The starting design is a 115-residue nanobody modelled against Mb2274c, an uncharacterized HTH-type transcriptional regulator from Mycobacterium bovis.

Target sequence: MLSMSNDRADTGGRILRAAASCVVDYGVDRVTLAEIARRAGVSRPTVYRRWPDTRSIMASMLTSHIAAVLREVPLDGDDREALVKQIVAVADRLRGDDLIMSVMHSELARVYITERLGTSQQVLIEGLAARLTVAQRSGSVRSGDARRLATMVLLIAQSTIQSADIVDSILDSAALATELTHALNGYLC

Starting nanobody: QLQLVESGGGLVQAGGSMRLSCAASRNVLGYETGWHRQAPGKQRELVAKILGDYTDYADSVKGRFTISRDNTKNTVYLQMNSLKVEDTAVYYCAARMNFRNEDYWGQGTQVTVSS

Predicted structure:
């Protein structure tokens, strides 16, 4: 969404939007607090009061952005098929998202993937586990540790976002969505 | 279904501090959680929200209130400092699941700030 309401009363939001703008323009690895502050129209101490470094800004920015995407892709039901449909739709949106793709191909993303789960991944895993638990009660998702199921779903979906470009000649966008749907339904059945 | 129970409200003098607690029936890390308030004769308004490490505040409380979460206790807190008479309201804990547009609400706790 390129058209945004400019709510000047939301300094945190302005800082995160400025950070997103910097990431799209320069890539996450080249973004500085000074440039974020300049674009947000605030002092560096104002940014520093909320976030001690660029990594913490990026975590907040990603969490906020992914939450917005989730709110735009409504869930139509509580069963496995409805959940998978939503996940596939979210993945499709994220594959076309310049901010997400810039982050996924960055040096920062590579470090966090190998060292620990990022904040946005933890939020997604817990939210997905809560939804899978509901679907397990109705029997549409197989029994098992919902957090383990959610983690695997995250890894599967994330790989289709991170690596879509290198398989495009085999699985274009529509085919990738179809195959992800099959994979997730089969895994959760 | 998520259940939310607020506590910690009461009477406090202007300039004082108070901490509200919202005990959830399960882990809320995957929920956007927060506090709303409704003053007499006014509409309910967002006060603060938290999702993962992201927090946001209404301008009227920024710098005075802090939202936080303790995942081991499934509890969300609202630390309220430098309280003003204008902060008098019923405070409600609310949560929204990340993958669903459905809100859960507590019953509210009264905060009264006297001059």
């Amino acid at each position: 969404m390129l058209s945004m309401s400019n709510d000047r009363a939301d300094t945190g939001g302005r800082i995160l939007r400025a950070a997103a703008s910097c990431v799209v323009d320069y890539g996450v690895d080249r973004v500085t607090l000074a440039e974020i502050a300049r674009r947000a129209g605030v002092s560096r101490p104002t940014v520093y009061r909320r976030w001690p470094d660029t990594r913490s800004i990026m975590a907040s920015m990603l969490t906020s952005h992914i939450a917005a995407v989730l709110r735009e892709v409504p869930l139509d039901g509580d069963d496995r098929e409805a959940l998978v449909k939503q996940i596939v739709a979210v993945a499709d949106r994220l594959r076309g998202d310049d901010l997400i793709m810039s982050v996924m191909h960055s040096e920062l993303a590579r470090v966090y993937i190998t060292e620990r789960l990022g904040t946005s991944q933890q939020v997604l895993i817990e939210g997905l586990a809560a939804r899978l638990t509901v679907a397990q009660r109705s029997g549409s998702v197989r029994s098992g540790d919902a957090r383990r199921l959610a983690t695997m779903v995250l890894l599967i979906a994330q790989s289709t976002i991170q690596s879509a470009d290198i398989v495009d000649s085999i699985l274009d966008s529509a085919a990738l969505a179809t195959e992800l749907t099959h994979a997730l339904n089969g895994y959760l059945c | 279904q998520l259940q939310l129970v607020e506590s910690g409200g009461g009477l406090v003098q202007a300039g004082g501090s108070m901490r509200l607690s919202c005990a959830a029936s399960r882990n809320v890390l995957g929920y956007e959680t927060g506090w709303h308030r409704q003053a007499p004769g006014k509409q309910r308004e967002l006060v603060a929200k938290i999702l993962g490490d992201y927090t946001d505040y209404a301008d009227s409380v920024k710098g005075r209130f802090t939202i936080s979460r303790d995942n081991t206790k499934n509890t969300v807190y609202l630390q309220m400092n430098s309280l003003k008479v204008e902060d008098t309201a019923v405070y409600y804990c609310a949560a929204r699941m990340n993958f669903r547009n459905e809100d859960y609400w507590g019953q509210g706790t009264q905060v009264t700030v006297s001059s």

All three binding loops meet a largely helical surface. In CDR1, Leu29 rests on target Gln122, Val123 and Glu126. In CDR2, Leu51 lies against target Thr63 and Val123, and Tyr54 against target Leu16 and Ser60. In CDR3, Phe99 sits among target Leu70, Gly127, Leu128 and Arg131. Numbering runs sequentially along each chain, with no antibody scheme, and residues belong to the binder unless marked as the target's. Every structure and change in binding described here is computed, not measured.

Round 1 tries Leu51→Pro, replacing the CDR2 side chain that covers target Thr63 and Val123. The variant is predicted to bind more loosely than the start, which remains the working design, the best so far and the base for each new edit. No reliable placement emerges. Proline has less reach than leucine and restricts the backbone, and either could be responsible.

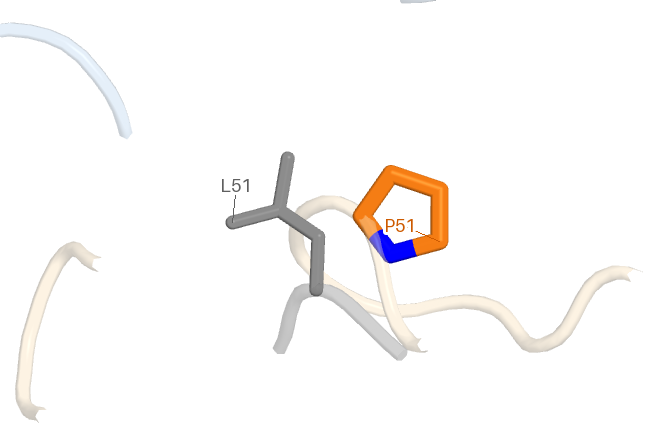
Leu51→Pro with the old binder overlaid on the new pose, the old side chain gray and the new one orange; target residues, blue in close-ups, are too distant to be drawn here. Throughout, dashed lines are the polar contacts of just the one model drawn; a bond that most other predictions lack is treated as absent in the text.

In round 2, Leu29→Asn changes the CDR1 residue lying across target Gln122, Val123 and Glu126. Predicted binding deteriorates, and the edit is dropped. The new contacts are uncertain, but a polar amide is probably a poor cover for the valine and the carbon stems of its neighbours.

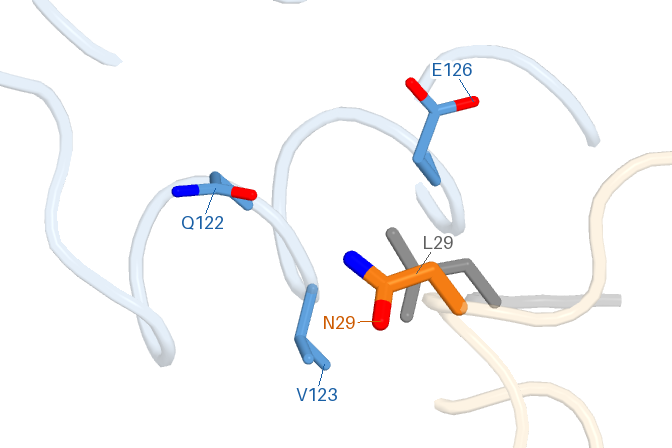
Leu29→Asn beside target Gln122, Val123 and Glu126.

Round 3 makes Phe99→Glu. The ring contacts target Leu70, Gly127, Leu128 and Arg131, while its backbone hydrogen-bonds to target Gln86. Computed affinity falls, so phenylalanine stays. The variant cannot be placed with confidence. Despite the arginine nearby, this patch is largely nonpolar, and burying a carboxylate there would likely be costly.

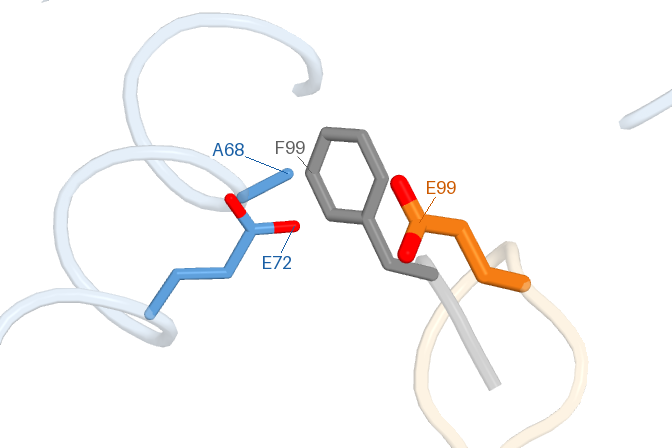
Phe99→Glu with target Ala68 and Glu72, the old binder overlaid on the new pose.

Round 4 reverses a charge with Arg100→Glu. The arginine forms a salt bridge with target Asp78 but also presses against the like-charged target Arg131. The variant is predicted to bind much like the working design and is not adopted. Its pose is uncertain, though with both charges nearby, the reversal may simply trade one attraction and one repulsion for another pair.

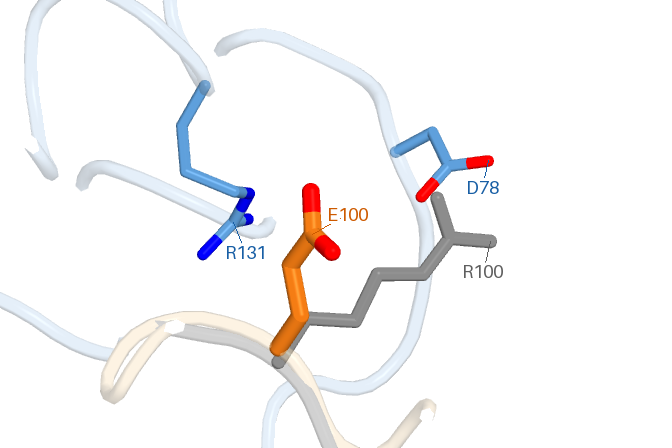
Arg100→Glu with target Asp78 and Arg131.

Round 5 tests Asn27→Lys at a CDR1 position that only grazes target Glu126 and Arg147. Modelled binding holds steady, and asparagine remains. There is no dependable pose to interpret, but a residue this peripheral may have little to lose.

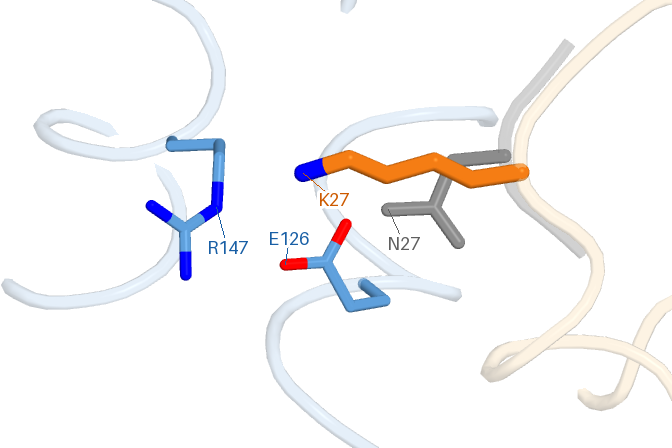
Asn27→Lys near target Glu126 and Arg147.

In round 6, Met97→Leu alters a CDR3 residue that leans on target Arg131. Predicted affinity rises, and the edit enters the working design. Leucine keeps that contact and also meets target Gly127 and Ala130. Small residues leave the face of a helix accessible, and a compact, branched side chain plausibly settles there better than flexible methionine.

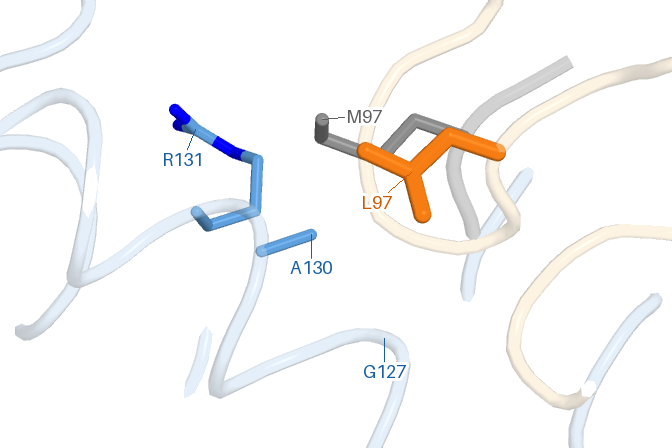
Met97→Leu against target Gly127, Ala130 and Arg131.

Round 7 tries Arg100→Thr. In the updated design, the arginine touches target Leu75 and pairs with target Asp78, still close to target Arg131. The variant is expected to bind more loosely and is set aside. Threonine contacts only target Arg131. The lost salt bridge is an incomplete explanation, since glutamate was tolerated in the starting design; threonine's branch next to the backbone may also suit this loop poorly.

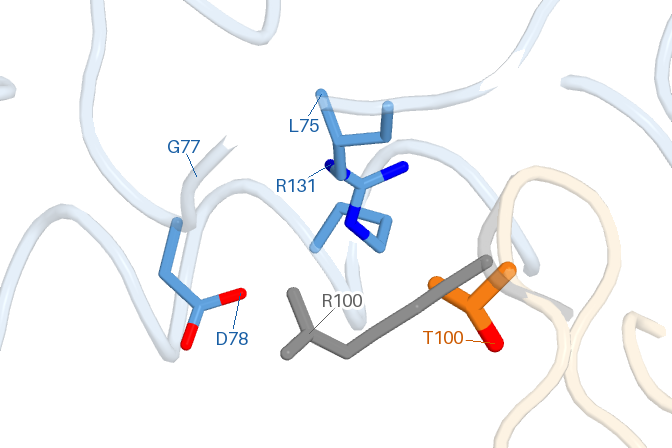
Arg100→Thr with target Leu75, Asp78 and Arg131.

Round 8 makes Asn98→Leu, where the asparagine only skims target Ala67, Leu70, Arg71 and Val123. Computed binding improves greatly, and Leu98 is carried forward alongside Leu97. The new side chain nestles against target Ala67 and Leu70, probably filling a nonpolar patch that the amide left underused. Elsewhere, Tyr31 gains contact with target Ala130, while the backbone of Phe99 loses its hydrogen bond to target Gln86.

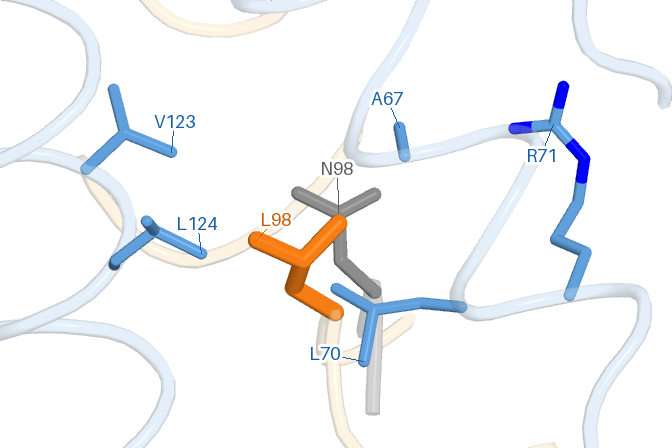
Asn98→Leu among target Ala67, Leu70, Arg71, Val123 and Leu124.

In round 9, Thr33→Met lengthens a CDR1 residue with no consistent target contact. Predicted affinity stays level, so the edit is not kept. Methionine merely brushes target Leu2, suggesting that added hydrophobic bulk achieves little without a surface to bury it against.

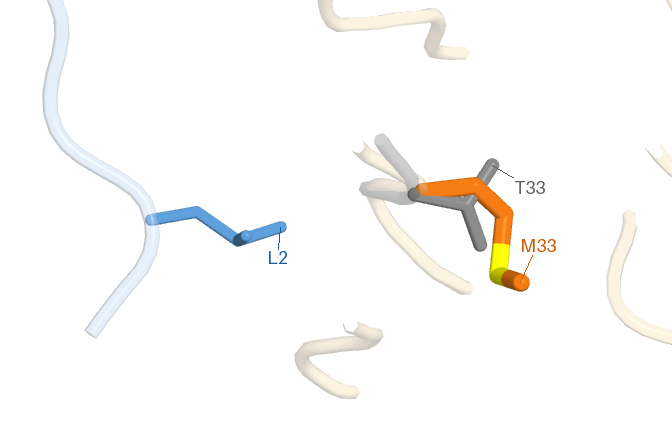
Thr33→Met near target Leu2.

Round 10 tests Leu51→Asn, returning to the contact with target Thr63 and Val123. The variant is predicted to bind far more loosely, and leucine is retained. No trustworthy pose results. Asparagine is close to leucine in size but polar, so together with the proline result this points to a need for both nonpolar character and sufficient reach.

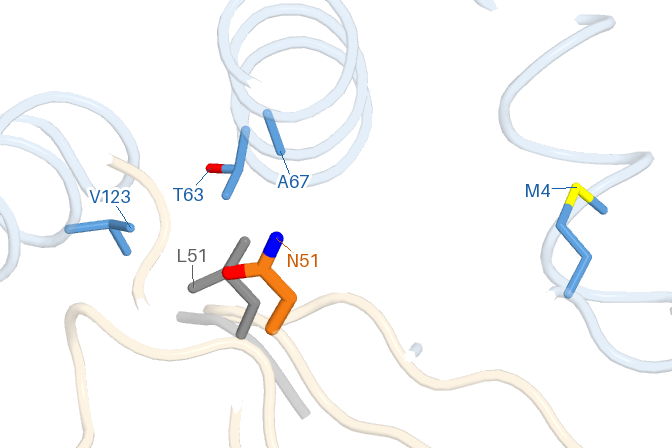
Leu51→Asn with target Met4, Thr63, Ala67 and Val123.

Round 11 brings Lys49→Tyr in CDR2. The lysine lies along target Met4 and hydrogen-bonds to its backbone. Modelled binding holds steady, leaving the working design unchanged. Tyrosine preserves the packing without that bond, while Tyr54 and Asp56 gain hydrogen bonds to target Asn6. Gains and losses may roughly cancel.

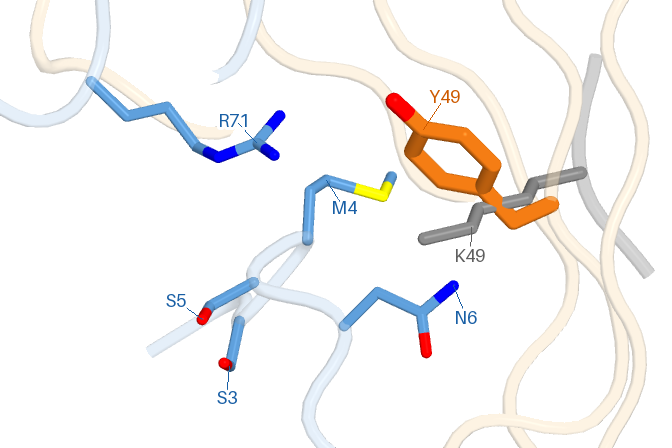
Lys49→Tyr beside target Ser3, Met4, Ser5 and Asn6.

In round 12, Asp53→Ser shortens a CDR2 residue that touches and hydrogen-bonds to target Thr119 and makes a backbone hydrogen bond with target Ser60. Computed affinity stays level, and aspartate stays too. Serine keeps the backbone bond and turns its hydroxyl to target Ser60. A small polar group appears sufficient here, with or without charge.

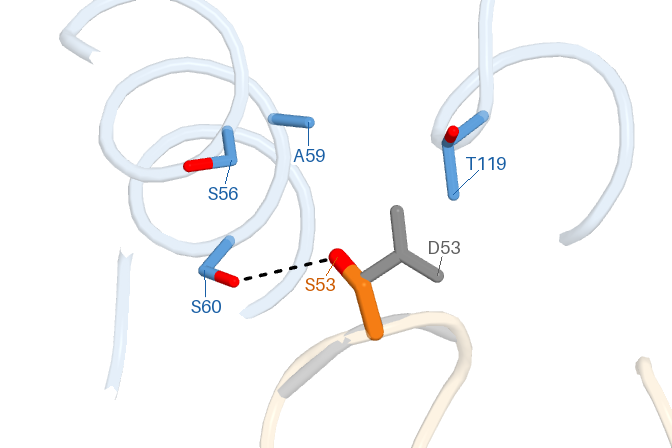
Asp53→Ser with target Ser56, Ala59, Ser60 and Thr119.

Round 13 tries Arg96→Trp at a CDR3 position now resting on target Met1. The variant is predicted to bind slightly more loosely and is passed over. Tryptophan reaches both target Met1 and Arg71, but in CDR2, Asp53 loses its backbone bond with target Ser60 and Tyr54 its contact with target Ser64. The bulky ring may nudge the binder into a slightly poorer fit.

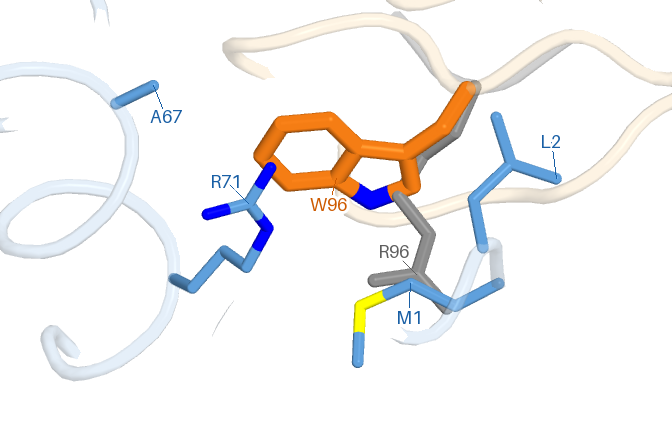
Arg96→Trp among target Met1, Leu2, Ala67 and Arg71.

Round 14 replaces the same arginine, still against target Met1, through Arg96→Val. Predicted binding holds steady, and the edit is not taken up. Valine contacts target Met1 and Leu2, so the positive charge seems dispensable. The same CDR2 contacts disappear as with tryptophan, which means their loss alone cannot explain that variant's small decline.

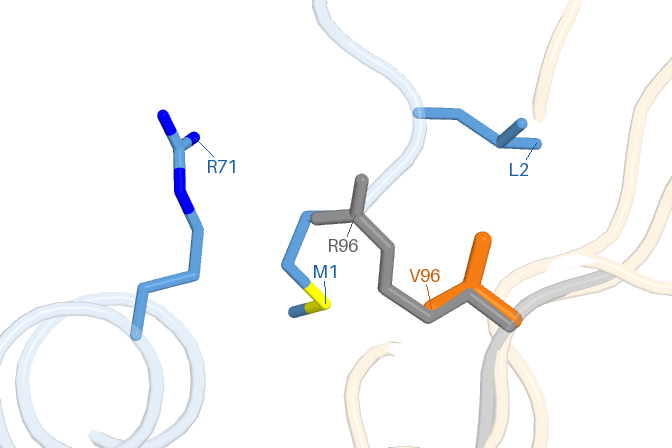
Arg96→Val with target Met1, Leu2 and Arg71.

Round 15 makes Arg100→Val. At this stage the arginine pairs with target Asp78 and lies against target Arg131 and Val134. Modelled affinity falls, and the edit is discarded. Valine touches target Leu75, and the binder shifts, separating Leu51 from target Val123 and Tyr54 from target Ser60. Valine branches next to the backbone just as threonine does, strengthening the suspicion that this shape strains the loop.

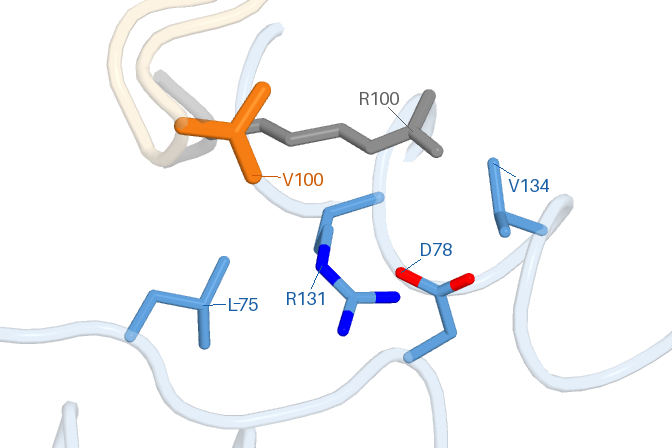
Arg100→Val with target Leu75, Asp78, Arg131 and Val134.

In round 16, Arg100→Gly removes the side chain that reaches target Asp78, Arg131 and Val134. The variant is predicted to bind slightly more tightly and becomes the working design. Glycine makes only glancing contact with target Leu75 and Arg131, but neighbouring Asn101 gains a hydrogen bond to the backbone of target Leu75. Backbone freedom, which threonine and valine restrict, may let the loop settle enough to offset the missing salt bridge.

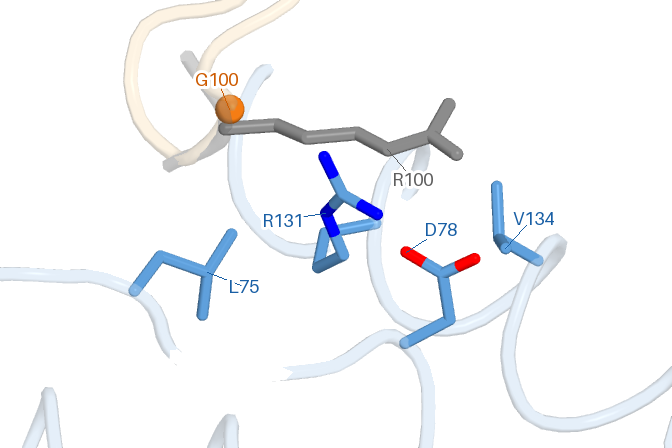
Arg100→Gly with target Leu75, Asp78, Arg131 and Val134.

Round 17 tests Ala95→Trp near the base of CDR3, where alanine scarcely reaches target Leu2. Computed binding deteriorates, so alanine is kept. Tryptophan finds no stable partner on the target, while Ala94 loses contact with target Leu2 and Trp105 with target Met1. The large ring probably disturbs the surface that receives the target's N-terminus.

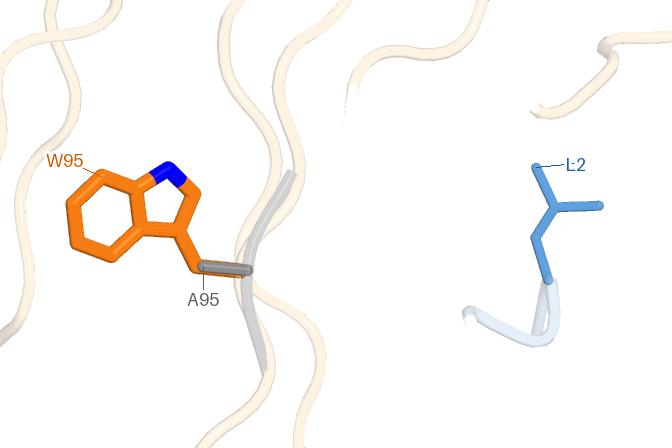
Ala95→Trp near target Leu2.

Round 18 adds a small side chain to CDR1 with Gly30→Ser. The glycine lightly touches target Val123, Glu126 and Gly127. Predicted affinity falls sharply, and the edit is rejected. Serine meets target Glu126, but Leu29 comes away from target Gln122 and Leu97 from target Gly127. There may be no room for a side chain this near the helix, or the loop may need a bend that glycine adopts most easily.

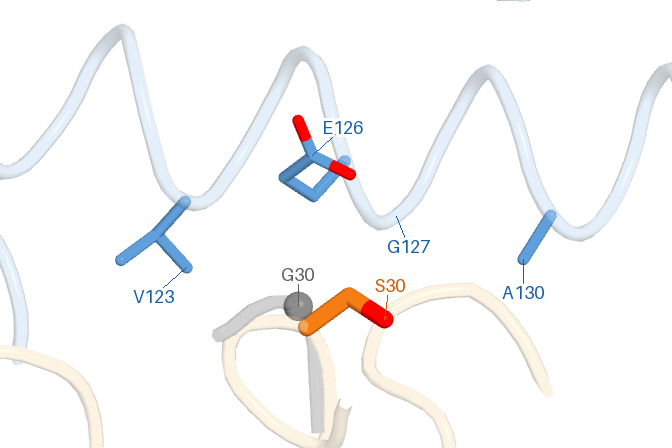
Gly30→Ser facing target Val123, Glu126, Gly127 and Ala130.

In round 19, Asp56→Thr removes a negative CDR2 charge that sits near target Asp10. The variant is expected to bind about as tightly as the working design and is not adopted. Threonine just grazes target Asp7, Asp10 and Arg50. Lys49 gains a salt bridge with target Asp7 while Asp53 lets go of target Thr119, so any relief from repulsion may be absorbed in the rearrangement.

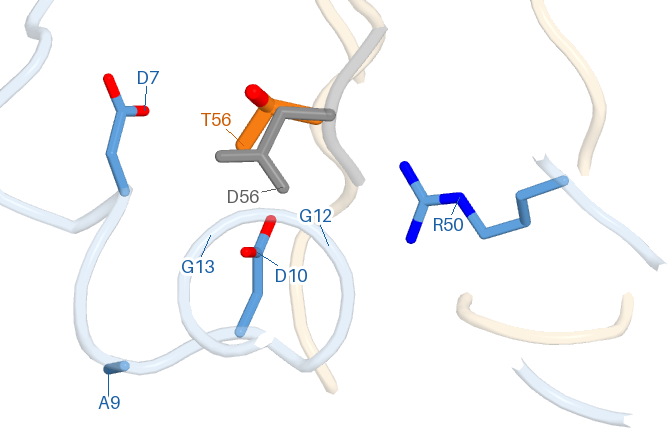
Asp56→Thr near target Asp7, Asp10 and Arg50.

The best design of the series combines Met97→Leu, Asn98→Leu and Arg100→Gly. It is predicted to bind far better than the start, with a confidently modelled interface.

Final nanobody: QLQLVESGGGLVQAGGSMRLSCAASRNVLGYETGWHRQAPGKQRELVAKILGDYTDYADSVKGRFTISRDNTKNTVYLQMNSLKVEDTAVYYCAARLLFGNEDYWGQGTQVTVSS

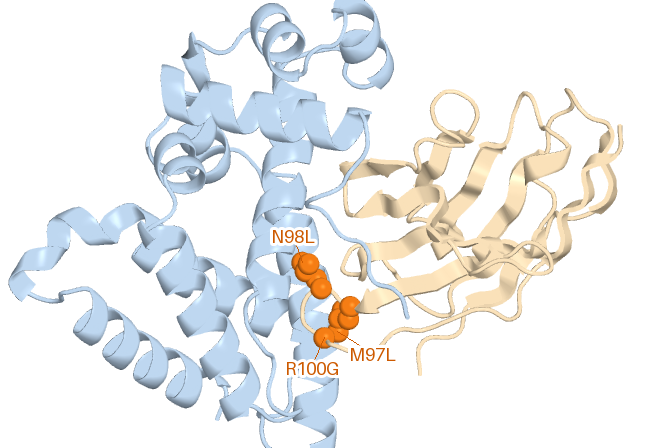
The whole final complex, with the target pale blue, the binder pale orange and the edited positions 97, 98 and 100 as orange spheres.

Against this target, the predictions favor a hydrophobic stretch of CDR3 laid across the helices: Leu97 on target Gly127, Ala130 and Arg131, Leu98 on target Ala67 and Leu70, and Phe99 among target Leu70, Leu83, Leu124 and Leu128. Leu29 and Leu51 extend that nonpolar cover around target Val123. Glycine is strongly preferred to serine at position 30 and slightly preferred to arginine at 100, and a small residue at 95 appears to suit the target's N-terminus. Positions 27, 33, 49, 53 and 56 tolerate the edits tried without benefiting from them.

The same predictions argue against polar replacements at 29, 51 and 99, proline at 51, threonine or valine at 100, and tryptophan at 95 or, more mildly, 96. They favor fitting nonpolar side chains to the exposed helix faces over adding bulk or adjusting charges around the rim.